Designing a minibinder against a radical SAM protein

The target is a radical SAM protein from Nitrososphaerota, possibly a single domain of it: MDSSDDIFVYGMDPRTAKGMEPNREALEELFTAIMSTGVEHTKPTHGTLAGAIADEKLLPNLSRIMKAGPDNMIGVQAGFETGSLRLIGKYADRKLAPYDPSEWHWVVKEGVKSMNENYWIPAFTLIMGLDNDETPEDSWETIRLLSELEHEQPDSMFTATALNFVPIGLLGKF

The starting binder has 66 residues: MTTYEFSLSGGNTLTISVEADAPDSDGFPHIRYTFESDEPFTEEDEEILEKVVEILKPFNRRLLRR

Predicted complex (target, then binder):
């Protein structure tokens, strides 16, 4: 499965994940121009939860431009990977920018809420076997996060698909 | 790689993928566009496609320089 760049967050220094920030104005310019061509609908296929909420105006403005609504909701693949703070901080810094790993559960909950409020539906990919020393506690942290999300936001709309990986070769370096 | 999805006439769906190839001898990446659609394009859809491509070109050159 090819990974896609997070279109919500670019203009960052490629040498560091913590310099990333949303480029809302460029995205608004782009999708405004695309919508003027006569396409009925458009969307990026991928976007992170963190990038979607880092600028509170990003999703509302994009939803208006793309004419998202109850009859035209936008499905987007959003990297989730794990609810483990240890693993997310170790392997997935770019999914967190501009936030710290300690904020990951909040980012997930706020990201789903903000996306749904603006007519976006995230599709999550969960990765099992992300690390050779992954423990049952890491997996329980993911399950707990999803349970809390469903309890705290019972009307939330998202999908979750679990992938099993052999860590060697997928993570590249051990 | 950045991927965009578009809905065209008759429910046809077009996906455009944009990615940078490895830099050539002058150090600049070449940008490759890949197109996939569910159905053949109508003449109206081809006109829209041409406009979309011309919009994506300058935007993705800006993106890759940042």
């Amino acid at each position: 499965m090819d990974s896609s760049d997070d279109i919500f967050v670019y203009g960052m220094d490629p040498r560091t994940a913590k310099g990333m920030e949303p480029n809302r104005e460029a995205l608004e310019e782009l999708f405004t121009a695309i919508m003027s061509t006569g396409v009925e609908h458009t969307k990026p296929t991928h976007g992170t939860l963190a990038g979607a909420i880092a600028d509170e105006k990003l999703l509302p403005n994009l939803s208006r431009i793309m004419k998202a609504g109850p009859d035209n909701m936008i499905g987007v693949q959003a990297g989730f990977e794990t609810g483990s703070l240890r693993l997310i901080g170790k392997y997935a810094d770019r999914k967190l920018a501009p936030y710290d790993p300690s904020e990951w559960h909040w980012v997930v909950k706020e990201g789903v809420k903000s996306m749904n409020e603006n007519y976006w539906i995230p599709a999550f990919t969960l990765i099992m076997g992300l690390d050779n020393d992954e423990t049952p506690e890491d997996s329980w942290e993911t399950i707990r996060l999803l349970s809390e999300l469903e309890h705290e936001q019972p009307d939330s709309m998202f999908t979750a698909t679990a992938l099993n990986f052999v860590p060697i070769g997928l993570l590249g370096k051990f | 790689m950045t991927t965009y999805e578009f809905s065209l006439s008759g429910g046809n769906t077009l996906t455009i993928s944009v990615e940078a190839d490895a830099p050539d001898s002058d150090g600049f990446p070449h940008i490759r566009y890949t197109f996939e659609s569910d159905e053949p394009f109508t003449e109206e859809d081809e006109e829209i496609l041409e406009k979309v491509v011309e919009i994506l070109k300058p935007f993705n050159r800006r993106l890759l320089r940042r």

At the site, the binder's first strand pairs with a target strand running from Glu40 to Thr45. The binder's helix lies along a target helix bearing Ala26, Leu30, Ala33, Ile34 and Thr37, and reaches the target loop around Tyr10. All structures and binding effects here are computed, and none was measured. Every mutation is in the binder, and each variant is made from and compared with the best design so far.

What happens on changing phenylalanine 59 to isoleucine and leucine 63 to aspartate? Phe59 rests on the target's Tyr10, Ala26 and Leu30, while Leu63 has no steady contact.

Prediction: The variant is inferior by the score, and its placement is uncertain. Losing the ring or putting a charge near a nonpolar patch could be responsible.

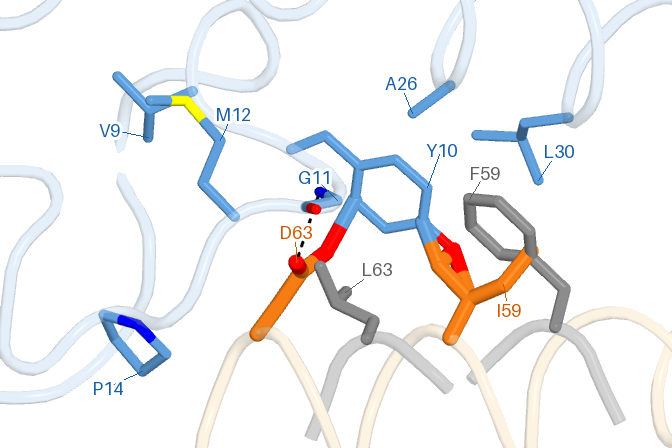
Phenylalanine 59 to isoleucine and leucine 63 to aspartate near target Tyr10, Ala26 and Leu30, with old side chains gray, new ones orange and target residues blue. Throughout, dashed lines are the polar contacts of just the one model drawn; a bond that most other predictions lack is treated as absent in the text.

What about phenylalanine 6 to tyrosine with serine 7 to aspartate? Phe6 nestles against target Ile34, Val39 and Thr42, and Ser7 pairs its backbone with target Glu40 and His41.

Prediction: These mutations are expected to hurt, and no reliable pose emerges. The hydroxyl may suit the greasy pocket poorly, or the aspartate may repel target Glu40.

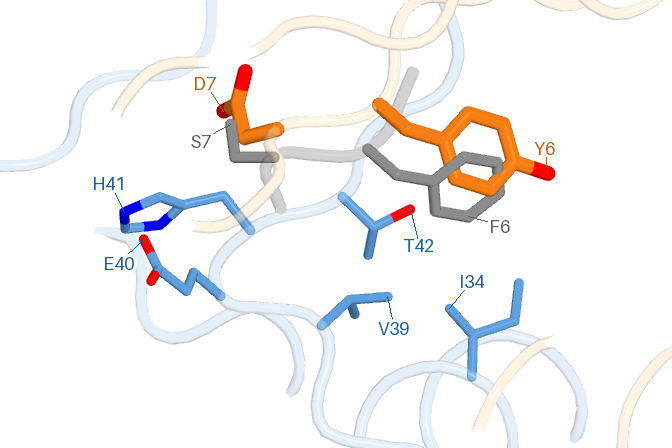
Phenylalanine 6 to tyrosine and serine 7 to aspartate, laid onto the earlier pose, near target Ile34, Val39, Glu40 and His41.

How do glutamate 5 to methionine and valine 52 to isoleucine fare? Glu5 bonds through the backbone to target Thr42 and Lys43 and forms a salt bridge with that lysine. Val52 touches target Thr37.

Prediction: The score is about level. Met5 keeps the backbone bonds and lies against target Lys43 and Thr45, while Ile52 still meets Thr37. The salt bridge seems dispensable.

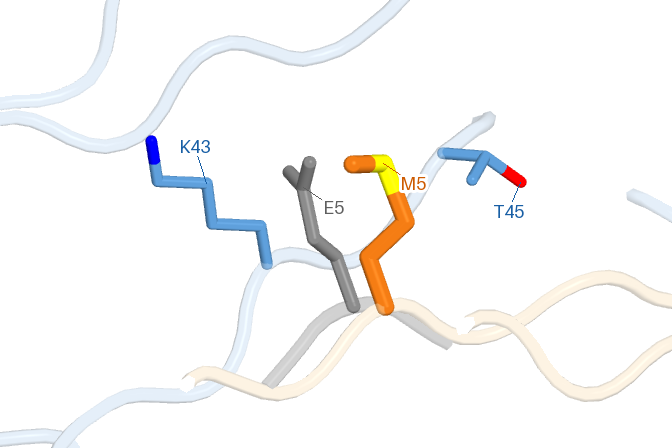
Glutamate 5 to methionine beside target Lys43 and Thr45.

What follows from methionine 1 to serine, leucine 56 to isoleucine and arginine 66 to asparagine? Met1 bonds to the backbone of target Asp5. Leu56 grazes target Leu30 and Ile34, and Arg66 brushes the target loop.

Prediction: Little change in binding is expected. The pose is too uncertain to support a structural explanation.

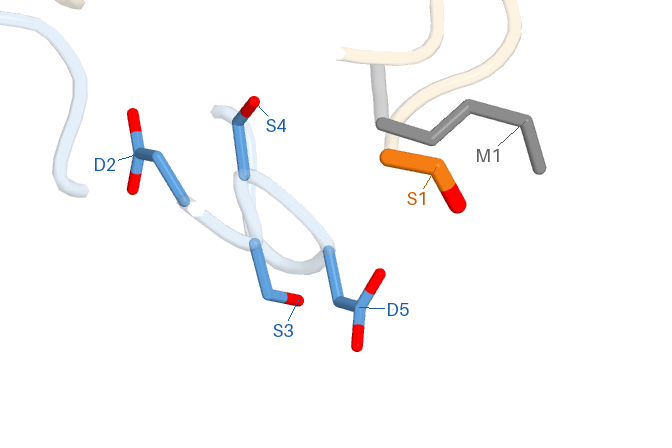
Methionine 1 to serine near target Asp2 through Asp5.

What if glutamate 5 to serine is paired with lysine 51 to asparagine? Glu5 engages target Lys43, and Lys51 leans on target Thr37.

Prediction: The variant is predicted to bind worse and has no dependable pose. Both side chains shorten, which may remove useful packing.

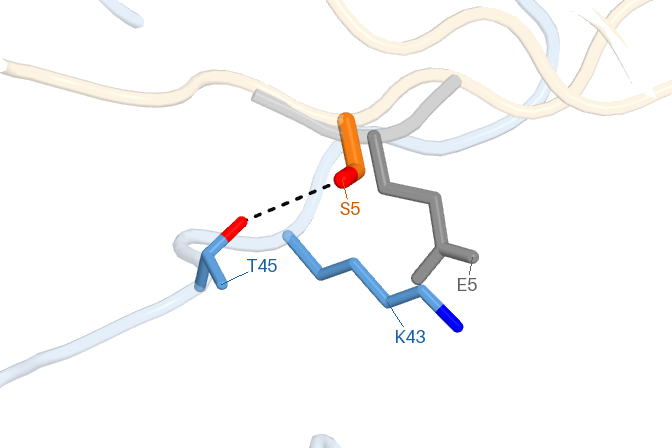
Glutamate 5 to serine near target Lys43 and Thr45.

How about isoleucine 48 to valine and leucine 63 to isoleucine? Ile48 touches target Gly38, and Leu63 has no regular partner.

Prediction: The variant scores much the same. Ile63 reaches target Tyr10 and Met12, while Val48 only skims Thr37 and Val39, so a small gain may offset a small loss.

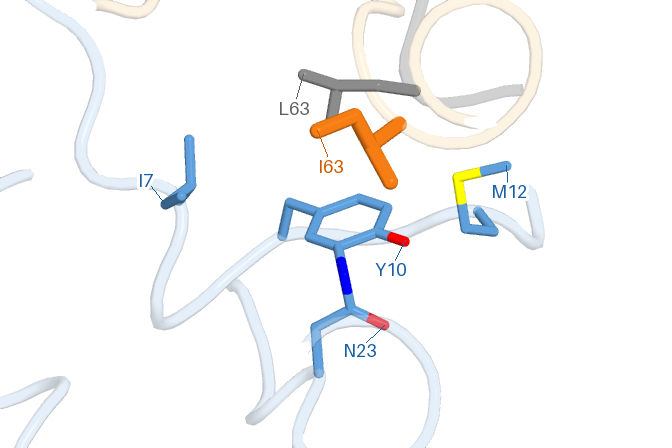
Leucine 63 to isoleucine near target Tyr10 and Met12.

What comes of leucine 56 to threonine and arginine 66 to glycine? The leucine lightly touches target Leu30 and Ile34, the arginine target Gly11, Met12 and Pro14.

Prediction: Modelled binding is essentially unchanged. Thr56 settles against target Leu30 and Ile34, binder Ile55 leaves Ile34, and Gly66 makes no steady contact. The arginine seems to contribute little here.

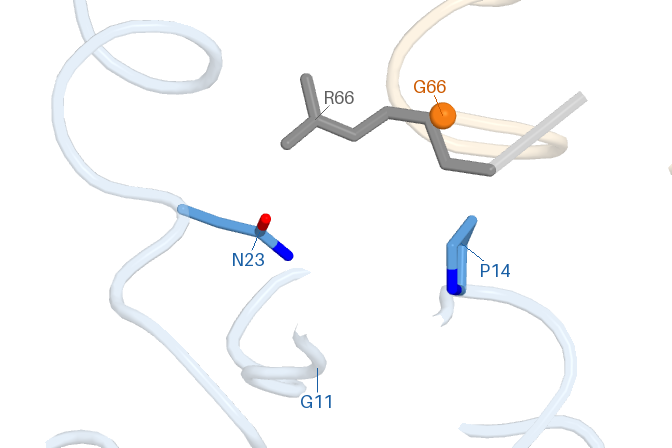
Arginine 66 to glycine near target Gly11, Pro14 and Asn23.

What do threonine 2 to isoleucine and leucine 63 to tyrosine do? Thr2 sits against target Ile7, while Leu63 lacks a steady contact.

Prediction: Together they are predicted to boost binding greatly, and the variant becomes the best design so far. Ile2 meets target Asp5 and Tyr10, and Tyr63 covers target Gly11 and Ala26. Binder Asn60 gains a hydrogen bond to target Tyr10, although binder Arg62 loses its salt bridge to target Glu29. Closer packing around the target loop probably helps, with Gly11 and Ala26 small enough to admit a ring, but neither mutation can be credited alone.

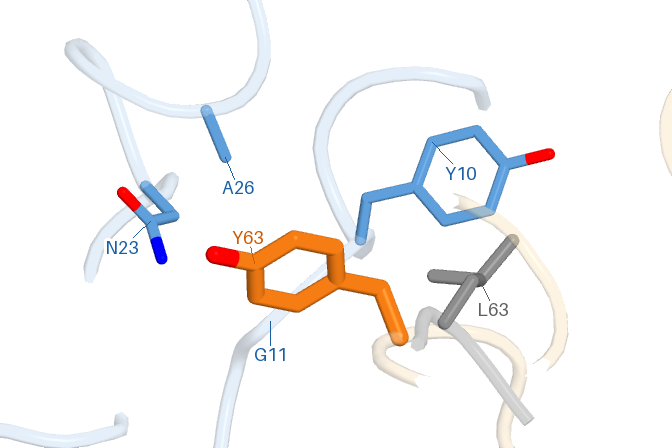
Leucine 63 to tyrosine near target Tyr10, Gly11, Asn23 and Ala26.

What about methionine 1 to proline, tyrosine 4 to phenylalanine and serine 7 to threonine? Met1 bonds to target Asp5. Tyr4 contacts target Ile7, Tyr10, Leu30 and Phe31 and hydrogen-bonds to Tyr10, while Ser7 pairs with the target strand.

Prediction: This variant is superior by the score, and its mutations are carried forward. Pro1 only brushes the target, Phe4 stays against target Ile7, Tyr10 and Phe31, and Thr7 preserves the pairing. The largely nonpolar pocket may have no need of a hydroxyl, and threonine's preference for strands could also help.

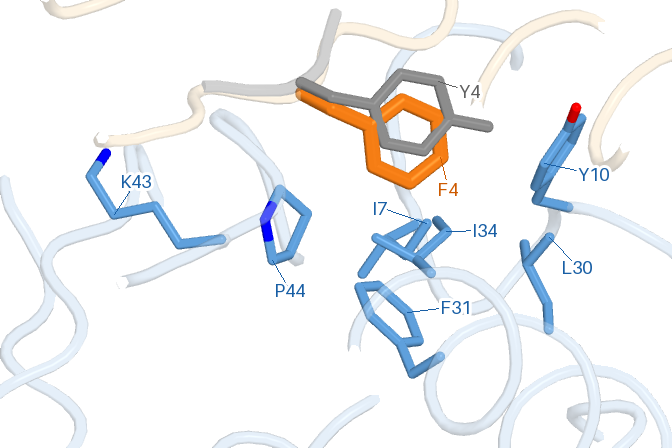
Tyrosine 4 to phenylalanine among target Ile7, Tyr10, Leu30 and Phe31.

What is the effect of serine 9 to glutamate, isoleucine 55 to glutamate and arginine 66 to glutamate? Ser9 grazes target Glu40, Ile55 rests on target Ala33 and Ile34, and Arg66 now touches target Asp13.

Prediction: The variant is predicted to bind far worse. Glu55 shifts to target Thr37, Glu66 loses contact, and Glu9 remains near target Glu40. Replacing nonpolar packing with charge, and adding acids near target acids, are both plausible costs.

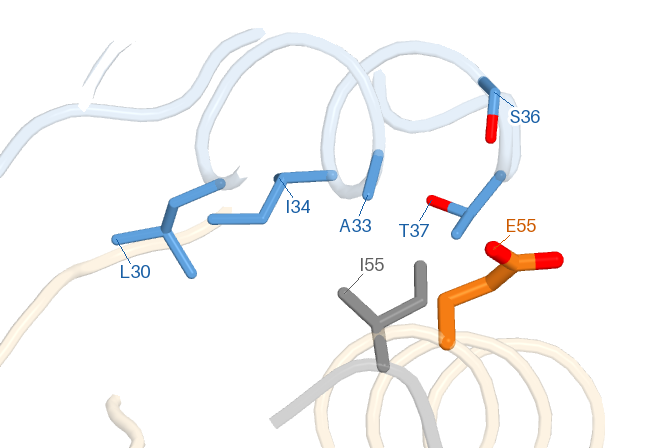
Isoleucine 55 to glutamate near target Ala33, Ile34 and Thr37.

How do phenylalanine 6 to leucine, leucine 56 to phenylalanine and asparagine 60 to aspartate fare? Phe6 occupies its pocket by target Ile34, Leu56 skims target Tyr10 and Leu30, and Asn60 hydrogen-bonds to that tyrosine.

Prediction: They are expected to hurt considerably. Leu6 retains only target Val39 and Asp60 loses the hydrogen bond, although Phe56 reaches target Leu30. An underfilled pocket and a looser hold on Tyr10 may both matter.

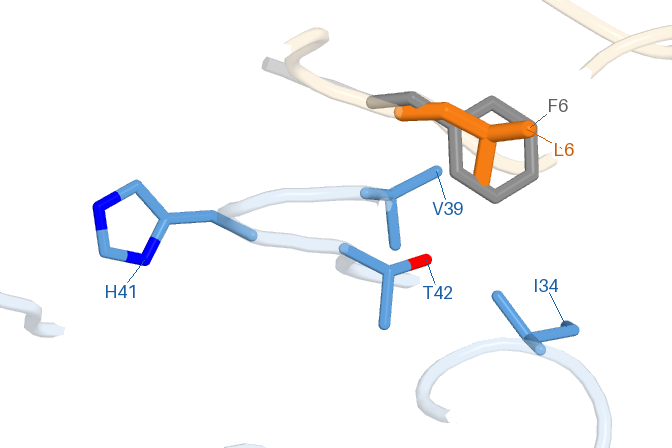
Phenylalanine 6 to leucine near target Ile34, Val39 and Thr42.

What happens with isoleucine 2 to serine, threonine 3 to tyrosine and glutamate 5 to tryptophan? Ile2 contacts target Asp5, Ile7 and Tyr10. Thr3 and Glu5 pair with the target strand at Thr45 and Lys43.

Prediction: The variant is far inferior by the score and cannot be placed with confidence. Serine may give up nonpolar packing, or the large rings may disturb the strand pairing.

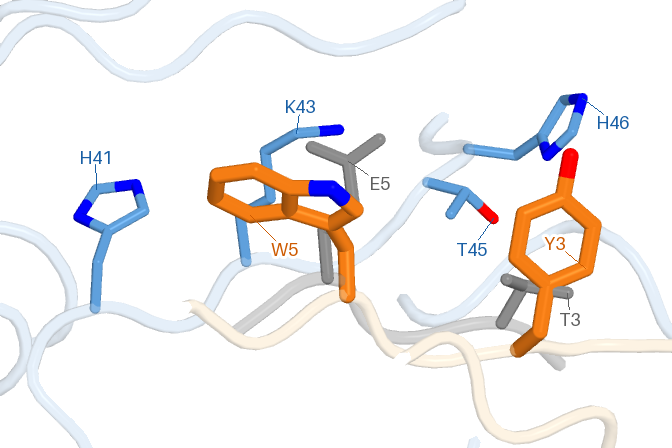
Glutamate 5 to tryptophan and threonine 3 to tyrosine near target Lys43 and Thr45.

What about threonine 3 to isoleucine with leucine 64 to isoleucine? Thr3 bonds to and lies against target Thr45, and Leu64 touches target Tyr10.

Prediction: The pair is predicted to diminish binding sharply. Ile3 keeps the threonine's contacts, but Ile64 leaves the target, and binder Ile2, Phe4 and Phe59 lose some packing. The fit around target Tyr10 may be sensitive to side-chain shape.

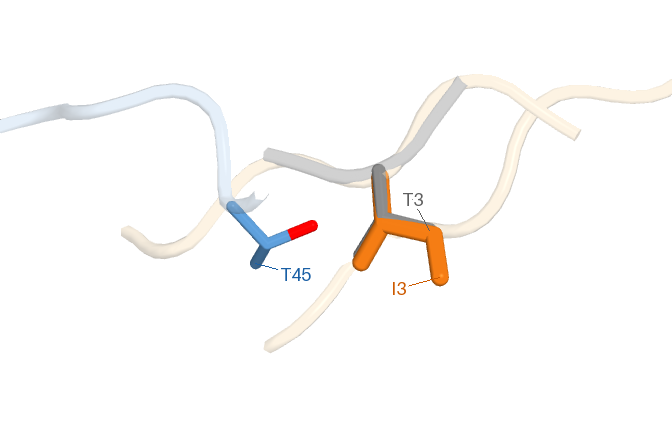
Threonine 3 to isoleucine beside target Thr45.

What results from lysine 51 to isoleucine, phenylalanine 59 to methionine and leucine 64 to alanine? Lys51 meets target Thr37, Phe59 spans target Tyr10, Gly11, Ala26 and Leu30, and Leu64 also touches Tyr10.

Prediction: Much weaker binding is expected. Ile51 keeps its contact, but Met59 misses target Gly11 and Ala26, and Ala64 moves to target Met12 and Pro14. A flexible chain may cover this patch less well than a flat ring.

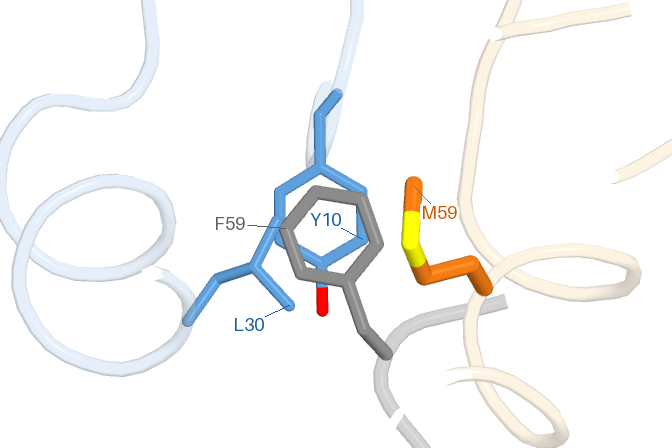
Phenylalanine 59 to methionine near target Tyr10 and Leu30, with the old binder laid onto the new pose.

How about glutamate 5 to glutamine, isoleucine 48 to methionine and leucine 64 to methionine? Glu5 has its salt bridge to target Lys43, Ile48 skims target Thr37 through Val39, and Leu64 rests on target Tyr10.

Prediction: The variant scores far lower. Gln5 hydrogen-bonds to target Lys43 and Met48 packs more closely, but Met64 only grazes target Tyr10, which binder Phe4 and Phe59 also leave. Gains elsewhere apparently fail to offset loosening at this loop.

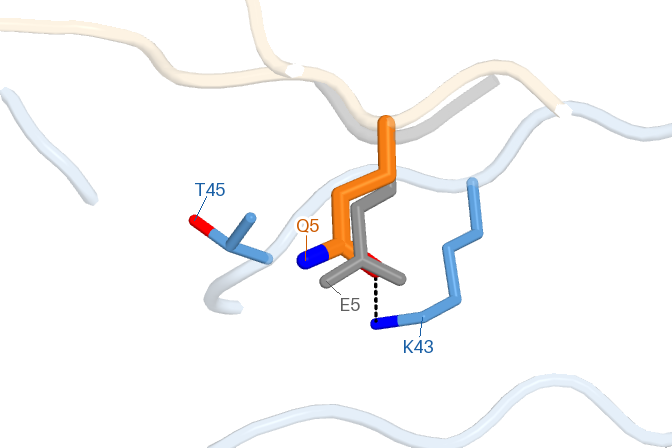
Glutamate 5 to glutamine beside target Lys43 and Thr45.

What if threonine 3 to isoleucine accompanies asparagine 60 to aspartate? Thr3 pairs with target Thr45, and Asn60 hydrogen-bonds to target Tyr10.

Prediction: This combination is expected to hurt greatly. Ile3 preserves the pairing, while Asp60 drops the hydrogen bond, perhaps because aspartate lacks an amide donor. Each mutation has appeared in another poor variant, so either could be responsible.

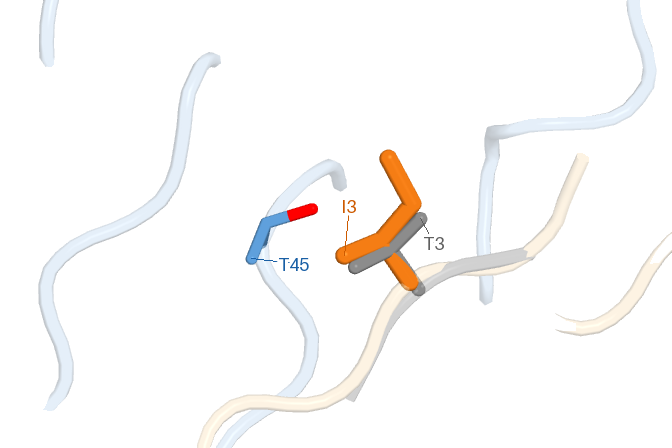
Threonine 3 to isoleucine next to target Thr45.

What do phenylalanine 59 to tyrosine, leucine 64 to tyrosine and arginine 65 to lysine do? Phe59 bridges the target's loop and helix, Leu64 contacts target Tyr10, and Arg65 brushes target Arg15.

Prediction: The variant is predicted to bind much worse. Tyr59 holds only target Tyr10, while Tyr64 and Lys65 just skim target Arg15. The added hydroxyl at position 59 may fit poorly against target Ala26 and Leu30, though the loss of Leu64 could matter as much.

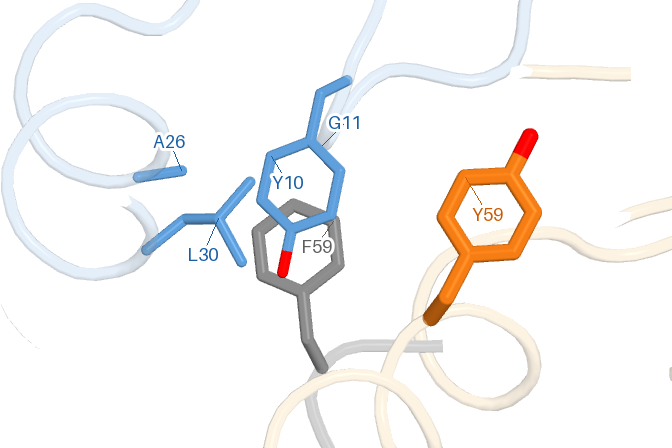
Phenylalanine 59 to tyrosine near target Tyr10, Gly11, Ala26 and Leu30.

What follows from proline 1 to alanine and arginine 65 to tryptophan? Pro1 lightly touches target Ser4 and Asp5, and Arg65 grazes target Arg15.

Prediction: The variant is markedly inferior by the score. Ala1 gains a backbone bond to target Asp5, Trp65 brushes target Asp13 and Pro14, and some binder strand packing disappears. These mixed changes do not explain so large a drop.

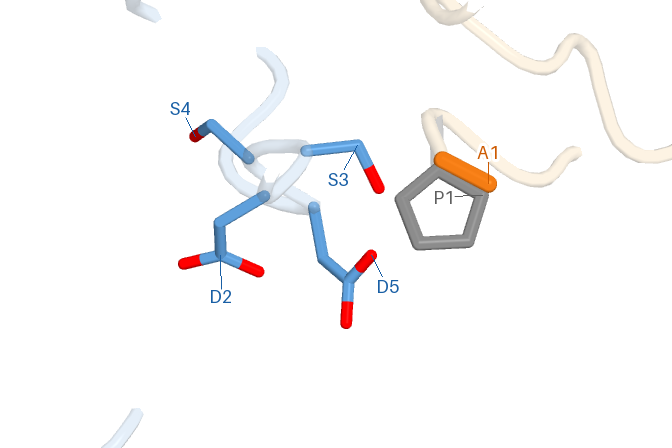
Proline 1 to alanine near target Ser4 and Asp5.

How do phenylalanine 4 to leucine, glutamate 5 to glutamine and isoleucine 48 to threonine fare? Phe4 contacts target Ile7, Tyr10 and Phe31, Glu5 forms its salt bridge with target Lys43, and Ile48 skims target Thr37 through Val39.

Prediction: The variant is predicted to bind better and becomes the best design so far. Leu4 sits against target Phe31 and Pro44, Gln5 keeps backbone pairing with Lys43, and Thr48 stays peripheral. Binder Asn60 adds packing on target Tyr10. Leucine may let the strand settle more comfortably, though no mutation is isolated. Evidently neither the salt bridge nor contact between position 4 and target Tyr10 is essential.

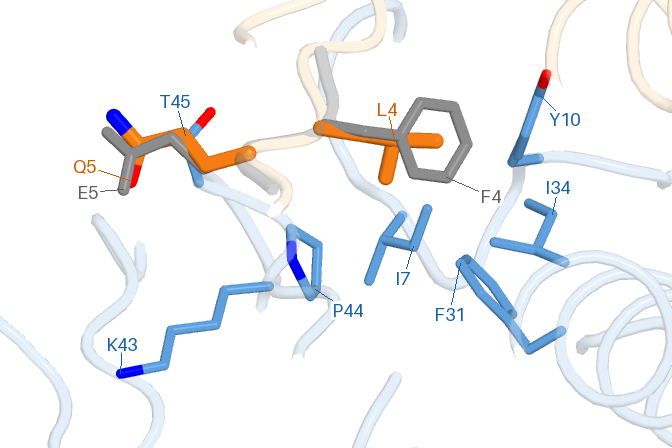
Phenylalanine 4 to leucine and glutamate 5 to glutamine near target Phe31, Lys43, Pro44 and Thr45.

That variant is the overall best, far superior to the start by the score and with a confidently predicted interface. It carries Pro1, Ile2, Leu4, Gln5, Thr7, Thr48 and Tyr63: PITLQFTLSGGNTLTISVEADAPDSDGFPHIRYTFESDEPFTEEDEETLEKVVEILKPFNRRYLRR

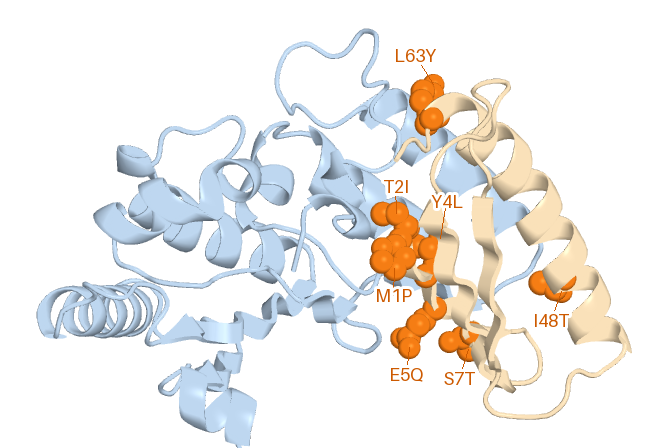
The final complex, with the target pale blue, the binder pale orange and side chains that differ from the start as orange spheres.

The predictions favor a binder strand that pairs through positions 3, 5 and 7 with the target's Glu40 to Thr45, using moderate polar side chains such as threonine and glutamine. Between them they favor nonpolar residues: Ile2 by target Ile7 and Tyr10, Leu4 by target Phe31, and Phe6 against target Ile34 and Val39.

Along and just beyond the binder's helix, they favor Ile55 on target Ala33 and Ile34, the rings of Phe59 and Tyr63 over target Gly11 and Ala26, and Asn60 and Leu64 against target Tyr10. Salt bridges appear less important than this packing. The predictions argue against acids at binder positions 7, 55, 60 and 63, against large rings at 3 and 5, and against replacing Phe6, Phe59 or Leu64, though each of these cautions rests on mutations made in combination.